The target is an SMI1/KNR4 family protein from Eubacteriales, with the sequence: MNSDLRNLINQYENEHSFTHVTVSDKSINEFEKKLGVKLPEQYITFLKEYGHGGIAGVEVMGVGLTGRAIFVDETLDARKYGLPQNFVIIENVDEWQNCIDCNTGKIVSWDQSGYIKEENDCFDDYLKEQFEEALENLD

The starting design is a 69-residue minibinder, with the sequence: SGLSKKEKFEEREEAVAGLPPKLQQLVMRIRLLQYMLKNAGGETRESIDAELIATIAEHAKTRAEDAAQ

Backbone model:
């Protein structure tokens, strides 16, 4: 994980920010098999270190306190609405979903009308941008 | 820094406004069905979900037909 991003999280997280559930390599392999993708290393690191959550009201999907793979369930559900097979959902934004394109490692936004836009070059850049924007919006 | 959530929303609305009228109508229909689905249960939810899936497919078909011309 990028050191500036880690410092930002450490500065603002509390005991409720992330699940910090244990995510094994076996679990990662199971998620990849269920989804039919290879997850980017930066997202795997997030899953293992943080589980699920965020700071400043941002919620990044991962693995919940009970061990449920929230991001897997959300991704599989969205496929009936035309989500590309190589996309994995990591954040619901009211009007669209932010996804990982697992073929490129880039972050894309998608909605059910099929609108797709490239947003960030990698997961760490995405996460830093989301947290920084959310922090700027706090009074 | 990148675009704010509000700026990203506005960019998406501009993109929709640039679509041919039939595609605009289908996008608005998809959005209405998504809203209704959040508030629906039972048989009504199944009916709305089926129509949403069909409308998404019609949008994709219309988009492909427009690109072929």
């Amino acid at each position: 994980m990028n050191s500036d991003l880690r410092n930002l999280i450490n500065q603002y997280e509390n005991e409720h920010s992330f699940t910090h559930v244990t995510v094994s390599d076996k679990s990662i392999n199971e998620f990849e098999k269920k989804l039919g993708v290879k997850l980017p290393e930066q997202y795997i690191t997030f899953l293992k270190e943080y589980g699920h959550g965020g700071i400043a009201g941002v919620e990044v999907m991962g693995v919940g306190l009970t061990g449920r793979a929230i991001f897997v369930d959300e991704t599989l559900d969205a496929r009936k609405y035309g989500l590309p097979q190589n996309f994995v959902i990591i954040e619901n934004v009211d009007e669209w979903q932010n996804c990982i394109d697992c073929n490129t490692g880039k972050i894309v936004s998608w909605d059910q009308s099929g609108y797709i836009k490239e947003e960030n070059d990698c997961f760490d850049d995405y996460l830093k941008e989301q947290f920084e924007e959310a922090l700027e919006n706090l009074d | 820094s990148g675009l704010s959530k509000k700026e990203k929303f506005e960019e998406r609305e501009e993109a929709v406004a640039g679509l041919p009228p039939k595609l605009q109508q289908l996008v608005m229909r998809i959005r209405l069905l998504q809203y209704m689905l959040k508030n629906a249960g039972g048989e009504t939810r199944e009916s709305i979900d089926a129509e949403l899936i069909a409308t998404i497919a019609e949008h994709a078909k219309t988009r492909a037909e427009d690109a072929a011309q």

The binder meets its site with three helices. Helix 1 lies across target strands bearing W96 and Y115, amid the charged residues D94, D111, K117 and E119. Helix 2 contacts the target loop at Q112 and S113, and helix 3 reaches from that loop to the target's helical K80 and Y81. All structures and binding effects described here come from computation, and only experiments could confirm them.

## Candidate 1: F9M/L32E

In the starting design, F9 on helix 1 rests against target E95 and W96, while L32 on helix 2 has no lasting target contact. The predicted binding outlook for F9M/L32E is positive, and it becomes the best design so far. M9 lies against target W96, and E32 stays out of the interface. A flexible methionine may fit beside the indole more easily than a rigid ring, but the two mutations are not tested separately.

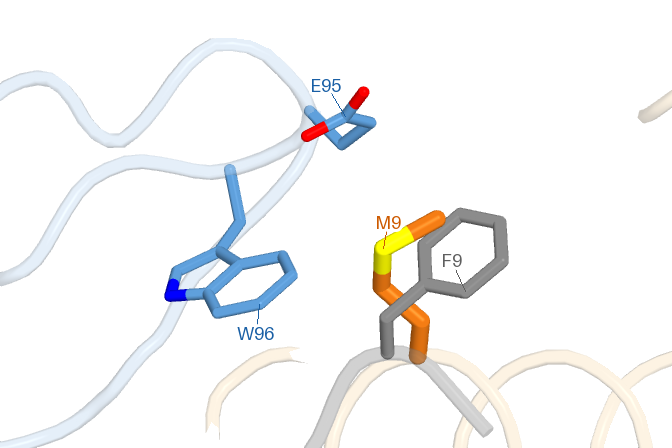
F9M beside target E95 and W96, with the old side chain gray, the new one orange and target residues blue. Dashes in these pictures mark polar contacts in a single prediction; the description keeps to bonds found in a majority of the models.

## Candidate 2: L3D/E11G

L3, in the binder's N-terminal loop, grazes target E133, while E11 on helix 1 packs against target K117 and forms a salt bridge with it. For binding, L3D/E11G is predicted to be neutral, and it is not kept. G11 only brushes target Y115, but D3 now pairs with K117, so one salt bridge may compensate for the other.

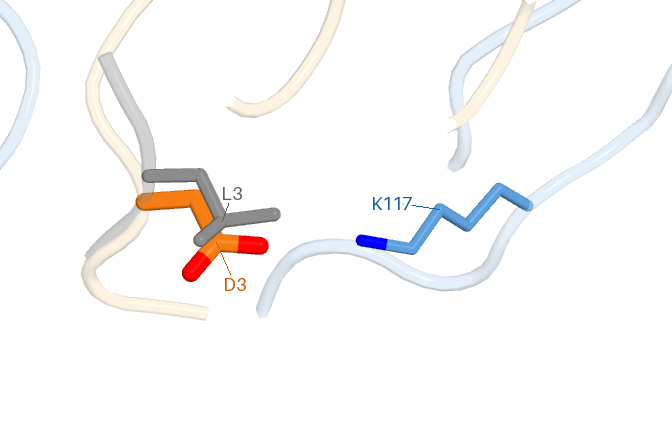
L3D shown with target K117.

## Candidate 3: V27G/L52M

V27 on helix 2 contacts target S113, and L52 on helix 3 contacts target Y81. V27G/L52M is expected to weaken binding and is dropped. M52 still meets Y81, but G27 loses its contact, and binder I53 parts from target K80. Glycine removes packing surface and tends to destabilize helices, although methionine may share the blame.

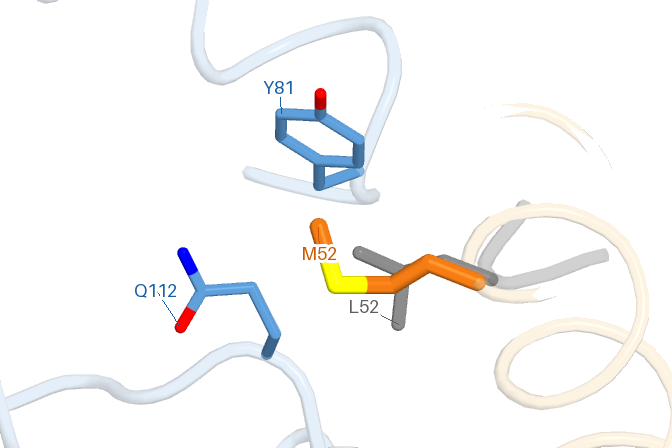
L52M shown with target Y81 and Q112.

## Candidate 4: K8T

K8 on helix 1 lies along target W96 and forms a salt bridge with target E119. The computed verdict on K8T is strongly detrimental. T8 still touches W96, but the bridge is gone; elsewhere, binder R12 gains packing against target D111 and binder I53 leaves target K80. Threonine probably lacks both the charge and the reach needed here, and its β-branch suits a helix poorly.

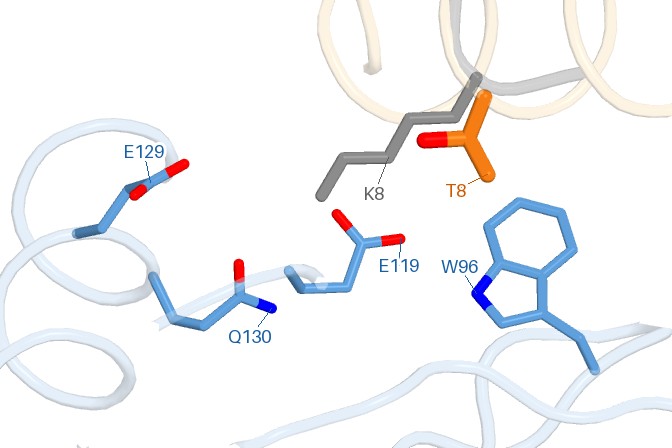
K8T among target W96, E119, E129 and Q130.

## Candidate 5: K8E

K8E reverses the charge of the same binder lysine, the partner of target W96 and E119. Its modelled binding outlook is negative, so lysine stays. E8 keeps the W96 contact but brings a like charge close to E119. The penalty is smaller than for threonine, which suggests that a longer, helix-friendly side chain has value apart from its charge.

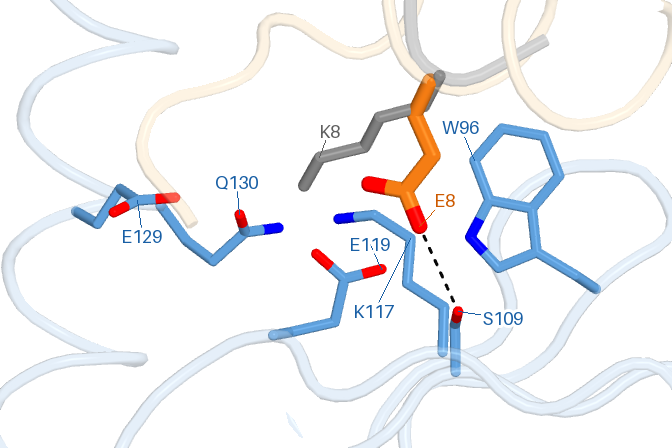
K8E with nearby target residues, including W96, K117, E119 and E129.

## Candidate 6: K5E/A15S

On helix 1, K5 rests on target V93 and W96 and pairs with target D94 and E95, while A15 meets target Y115. For binding, K5E/A15S is predicted to be detrimental, and it is discarded. Both positions keep their packing, and E5 makes a backbone hydrogen bond with target E133, but both salt bridges vanish. Binder R31 and K38 gain polar contacts as I53 and I56 lose some packing. Placing an acid beside two target acids is the likeliest cost, though A15S may contribute.

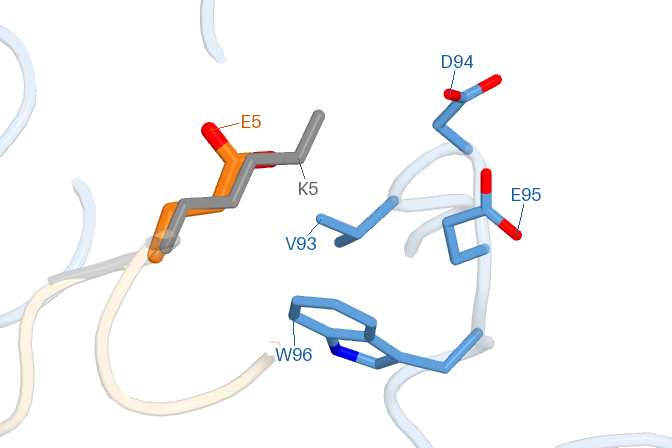
K5E beside target V93, D94, E95 and W96.

## Candidate 7: L3V

L3V shortens the binder loop residue that grazes target E133. It is expected to leave binding much as it is, and leucine is retained. V3 only skims target E129, so neither hydrophobic side chain appears to contribute much.

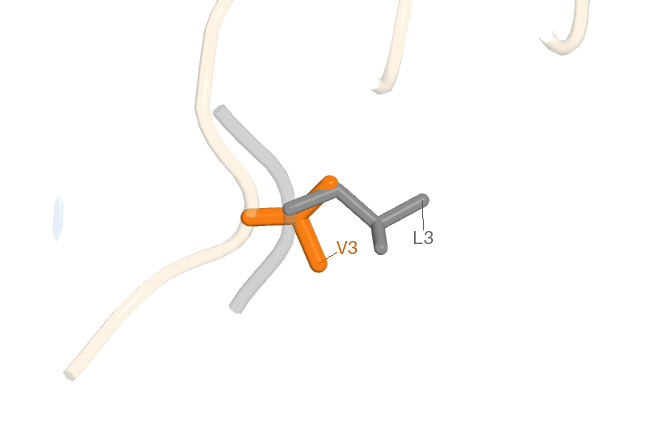
L3V, with no target residue near enough to be drawn.

## Candidate 8: I56V

I56 on helix 3 sits against target Y81 and Q112. The computed verdict on I56V is detrimental. V56 reaches both partners, but with one carbon fewer it probably fills the space between them less completely.

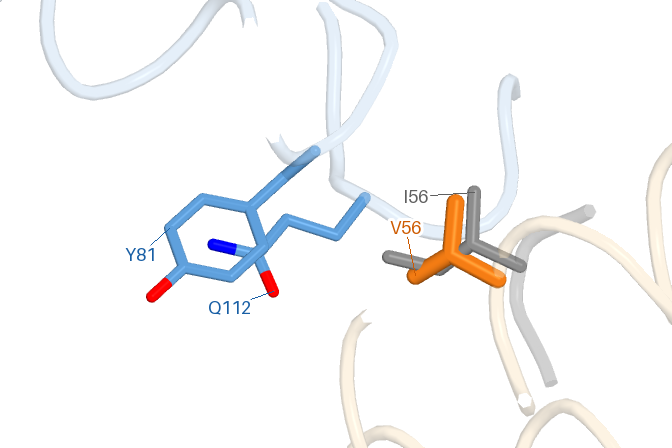
I56V shown with target Y81 and Q112.

## Candidate 9: R12Q

R12 on helix 1 lies against target W96 and Y115 and forms a salt bridge with target D111. The predicted outlook for R12Q is strongly negative. The variant cannot be placed reliably on the target, so its contacts are unknown. Arginine plausibly suits this spot because its long chain and flat, charged tip serve two aromatic rings and an acid at once.

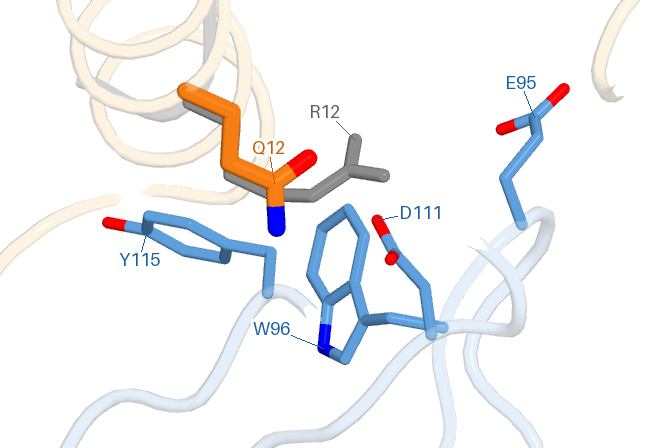
R12Q with target E95, W96, D111 and Y115.

## Candidate 10: I56M

I56M puts an unbranched side chain at the binder position that contacts target Y81 and Q112. For binding, it is predicted to be highly detrimental. No dependable bound arrangement emerges, so contacts cannot explain the loss. Taken with valine, the result suggests a need for isoleucine's particular shape as well as its hydrophobicity.

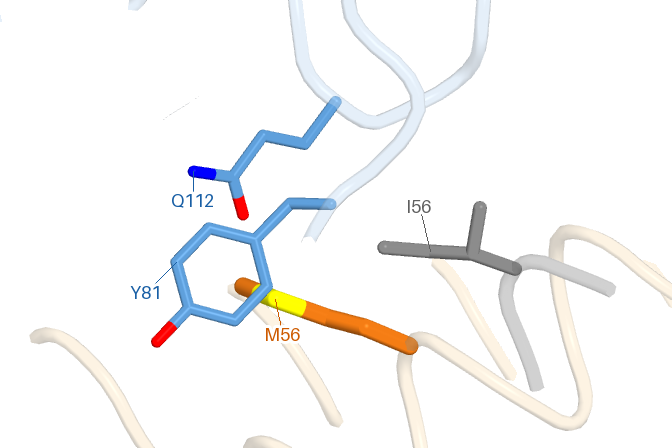
I56M shown with target Y81 and Q112.

## Candidate 11: L37K

L37 on helix 2 makes only glancing contact with target Y81. L37K is expected to strengthen binding, and it joins F9M/L32E in the best design so far. K37 hydrogen-bonds to Y81, although binder D49 loses its salt bridge with target K80. Lysine's long, polar side chain seems to turn a marginal contact into a useful one.

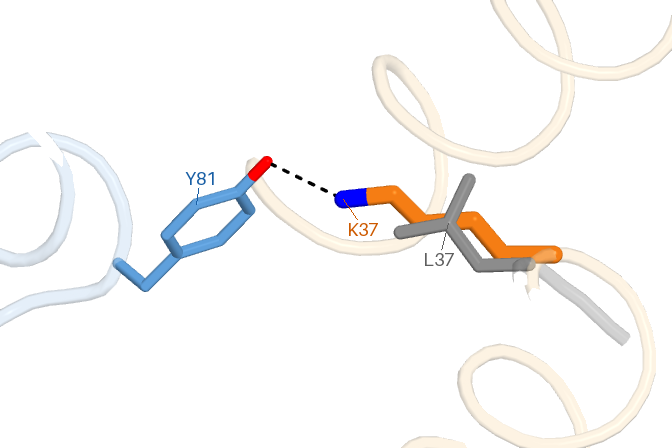
L37K beside target Y81.

## Candidate 12: R12M

R12M replaces the binder arginine that engages target W96, Y115 and D111. The computed verdict is detrimental, and arginine stays. M12 preserves both aromatic contacts but cannot pair with D111, and binder K5 loses its hold on target V93 and D94. The retained packing may explain why methionine costs less than glutamine alone.

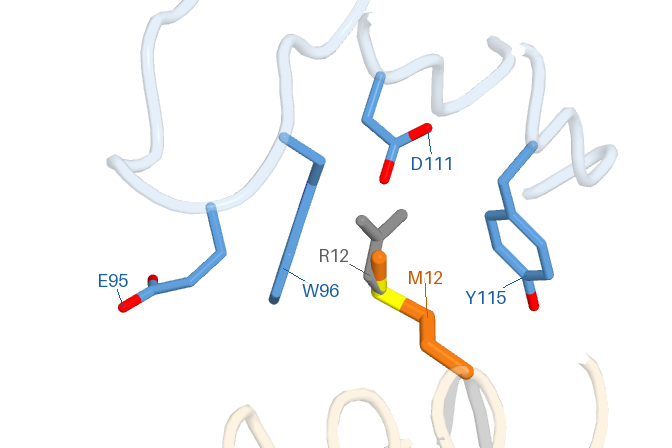
R12M with target E95, W96, D111 and Y115.

## Candidate 13: E11L/D49R

Binder E11 pairs with target K117, while D49 on helix 3 packs against target Y81 and hydrogen-bonds to it. The modelled outlook for E11L/D49R is strongly negative. L11 touches K117 without a salt bridge, and R49 keeps both kinds of contact with Y81. Binder Q34 gains packing, but binder K5, K37 and I53 lose links to target D94, Y81 and K80, respectively. Removing two acids near target lysines may spoil the charge match, though neither mutation is isolated.

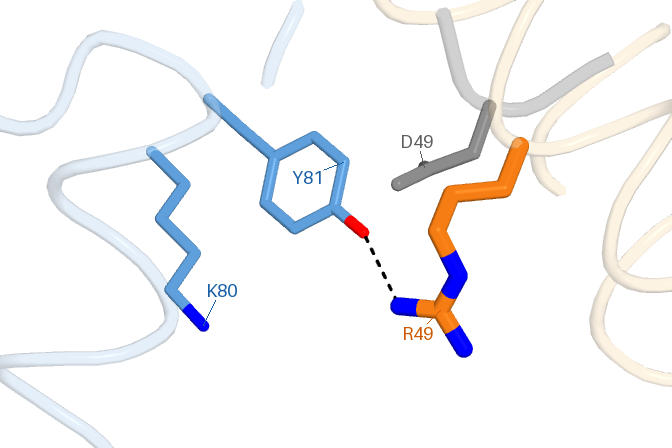
D49R beside target K80 and Y81.

## Candidate 14: I48V

I48 on helix 3 has no persistent contact with the target. For binding, I48V is predicted to be neutral, and it is not adopted. V48 also stays clear of the target, which probably explains the tolerance.

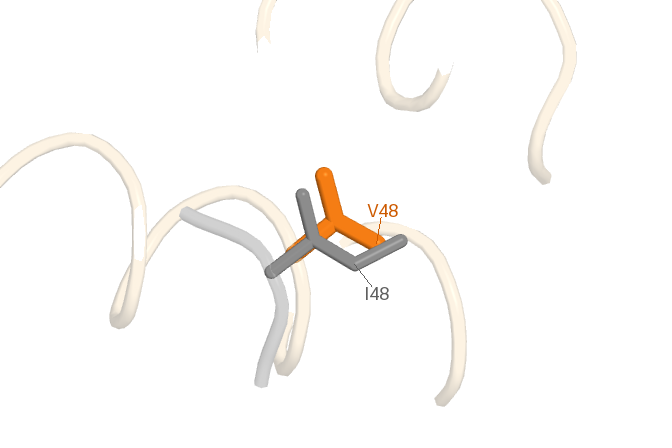
I48V, with no target residue within drawing range.

## Candidate 15: H59T

H59 on helix 3 hydrogen-bonds to the backbone of target S113. H59T is expected to strengthen binding and is added to the best design so far. T59 itself scarcely reaches S113, but binder R63, one turn along, gains a hydrogen bond to S113 and packs against target G114. The benefit appears indirect, with the smaller residue perhaps making room for the arginine.

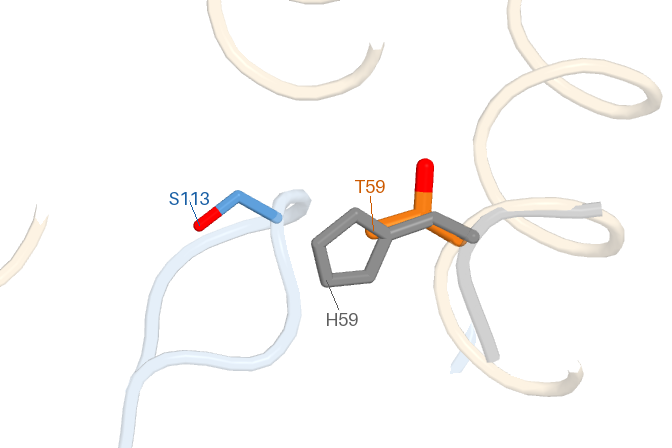
H59T beside target S113.

## Candidate 16: S1K/R12Q

The binder's terminal S1 brushes target E129, while R12 engages target W96, Y115 and D111. The computed verdict on S1K/R12Q is detrimental, and neither mutation is kept. K1 forms a salt bridge with target E136. Q12 hydrogen-bonds to D111 and touches Y115 but loses W96, and binder K8 loses its bridge to target E129. Glutamine again seems an incomplete substitute, and the milder penalty could reflect either K1 or the mutations adopted since candidate 9.

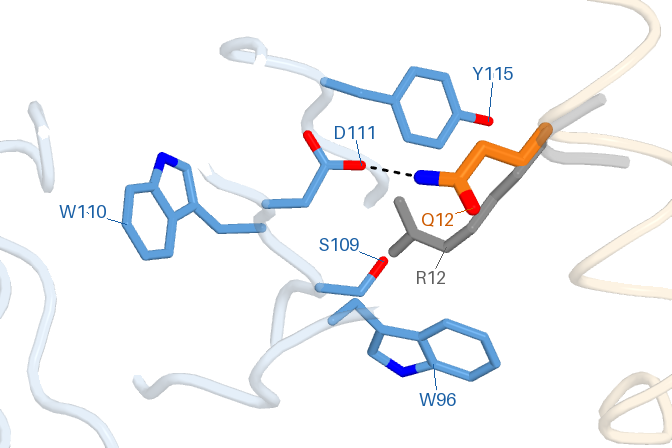
R12Q among target W96, S109, W110, D111 and Y115.

## Candidate 17: I30N/R63Q

I30 on helix 2 rests on target Q112 and S113, while binder R63 hydrogen-bonds to S113 and lies against target G114. The predicted outlook for I30N/R63Q is strongly negative. N30 keeps the S113 contact and bonds to the Q112 backbone, but Q63 disengages. Target Q112 also loses its hydrogen bond with binder Q34 and its packing with binder I56, though it gains packing with Q34, and binder I53 leaves target K80. The grip on the loop probably loosens, with each mutation's share unresolved.

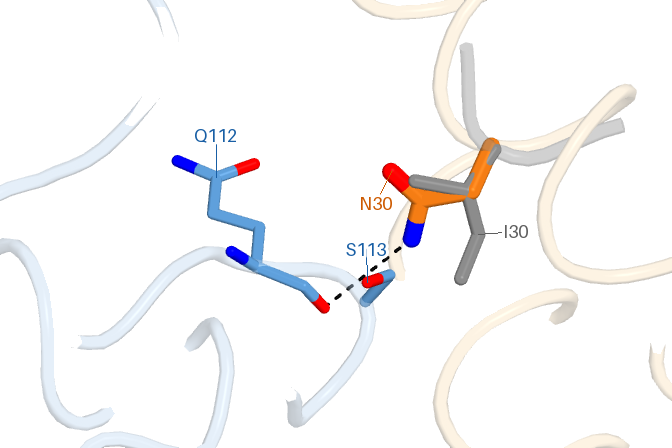
I30N beside target Q112 and S113.

## The resulting design and the target's preferences

The best design overall is candidate 15, which carries F9M/L32E/L37K/H59T. It is predicted to bind far better than the starting design, and its interface is modelled with confidence. Its sequence is: SGLSKKEKMEEREEAVAGLPPKLQQLVMRIRELQYMKKNAGGETRESIDAELIATIAETAKTRAEDAAQ

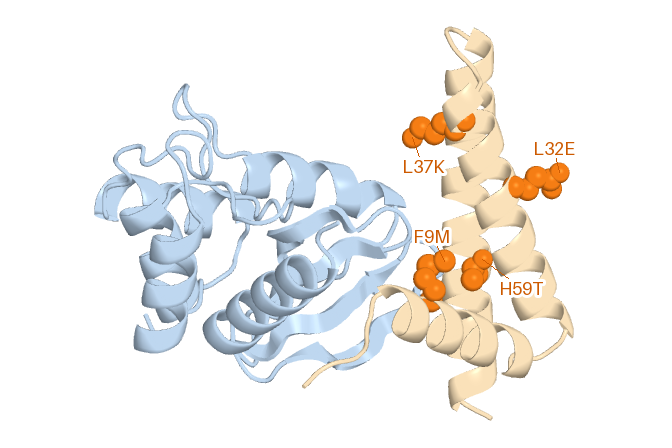
The final complex, with the target pale blue, the binder pale orange and side chains that differ from the start as orange spheres.

On helix 1, the predictions favor long, positively charged side chains that lie across the target's hydrophobic surface and end at its acids. Binder R12 serves target W96, Y115 and D111, and binder K8 serves target W96, E119 and E129. Paired mutations suggest, less firmly, keeping lysine at position 5 for target D94, methionine at position 9 for target W96, and an acid within reach of target K117.

Around target Y81, the predictions favor isoleucine at binder position 56 and a hydrogen-bonding lysine at 37, alongside binder D49, L52 and I53. At the target loop around S113, they favor hydrophobic packing from binder V27 and I30, with threonine at 59 and arginine at 63, although the evidence for positions 27, 30 and 63 comes largely from paired mutations. The changes to avoid are removing or reversing the positive charges that helix 1 presents to the target, reshaping I56, and stripping side-chain contacts from the S113 loop. Conservative changes at binder positions 3 and 48 are expected to make little difference.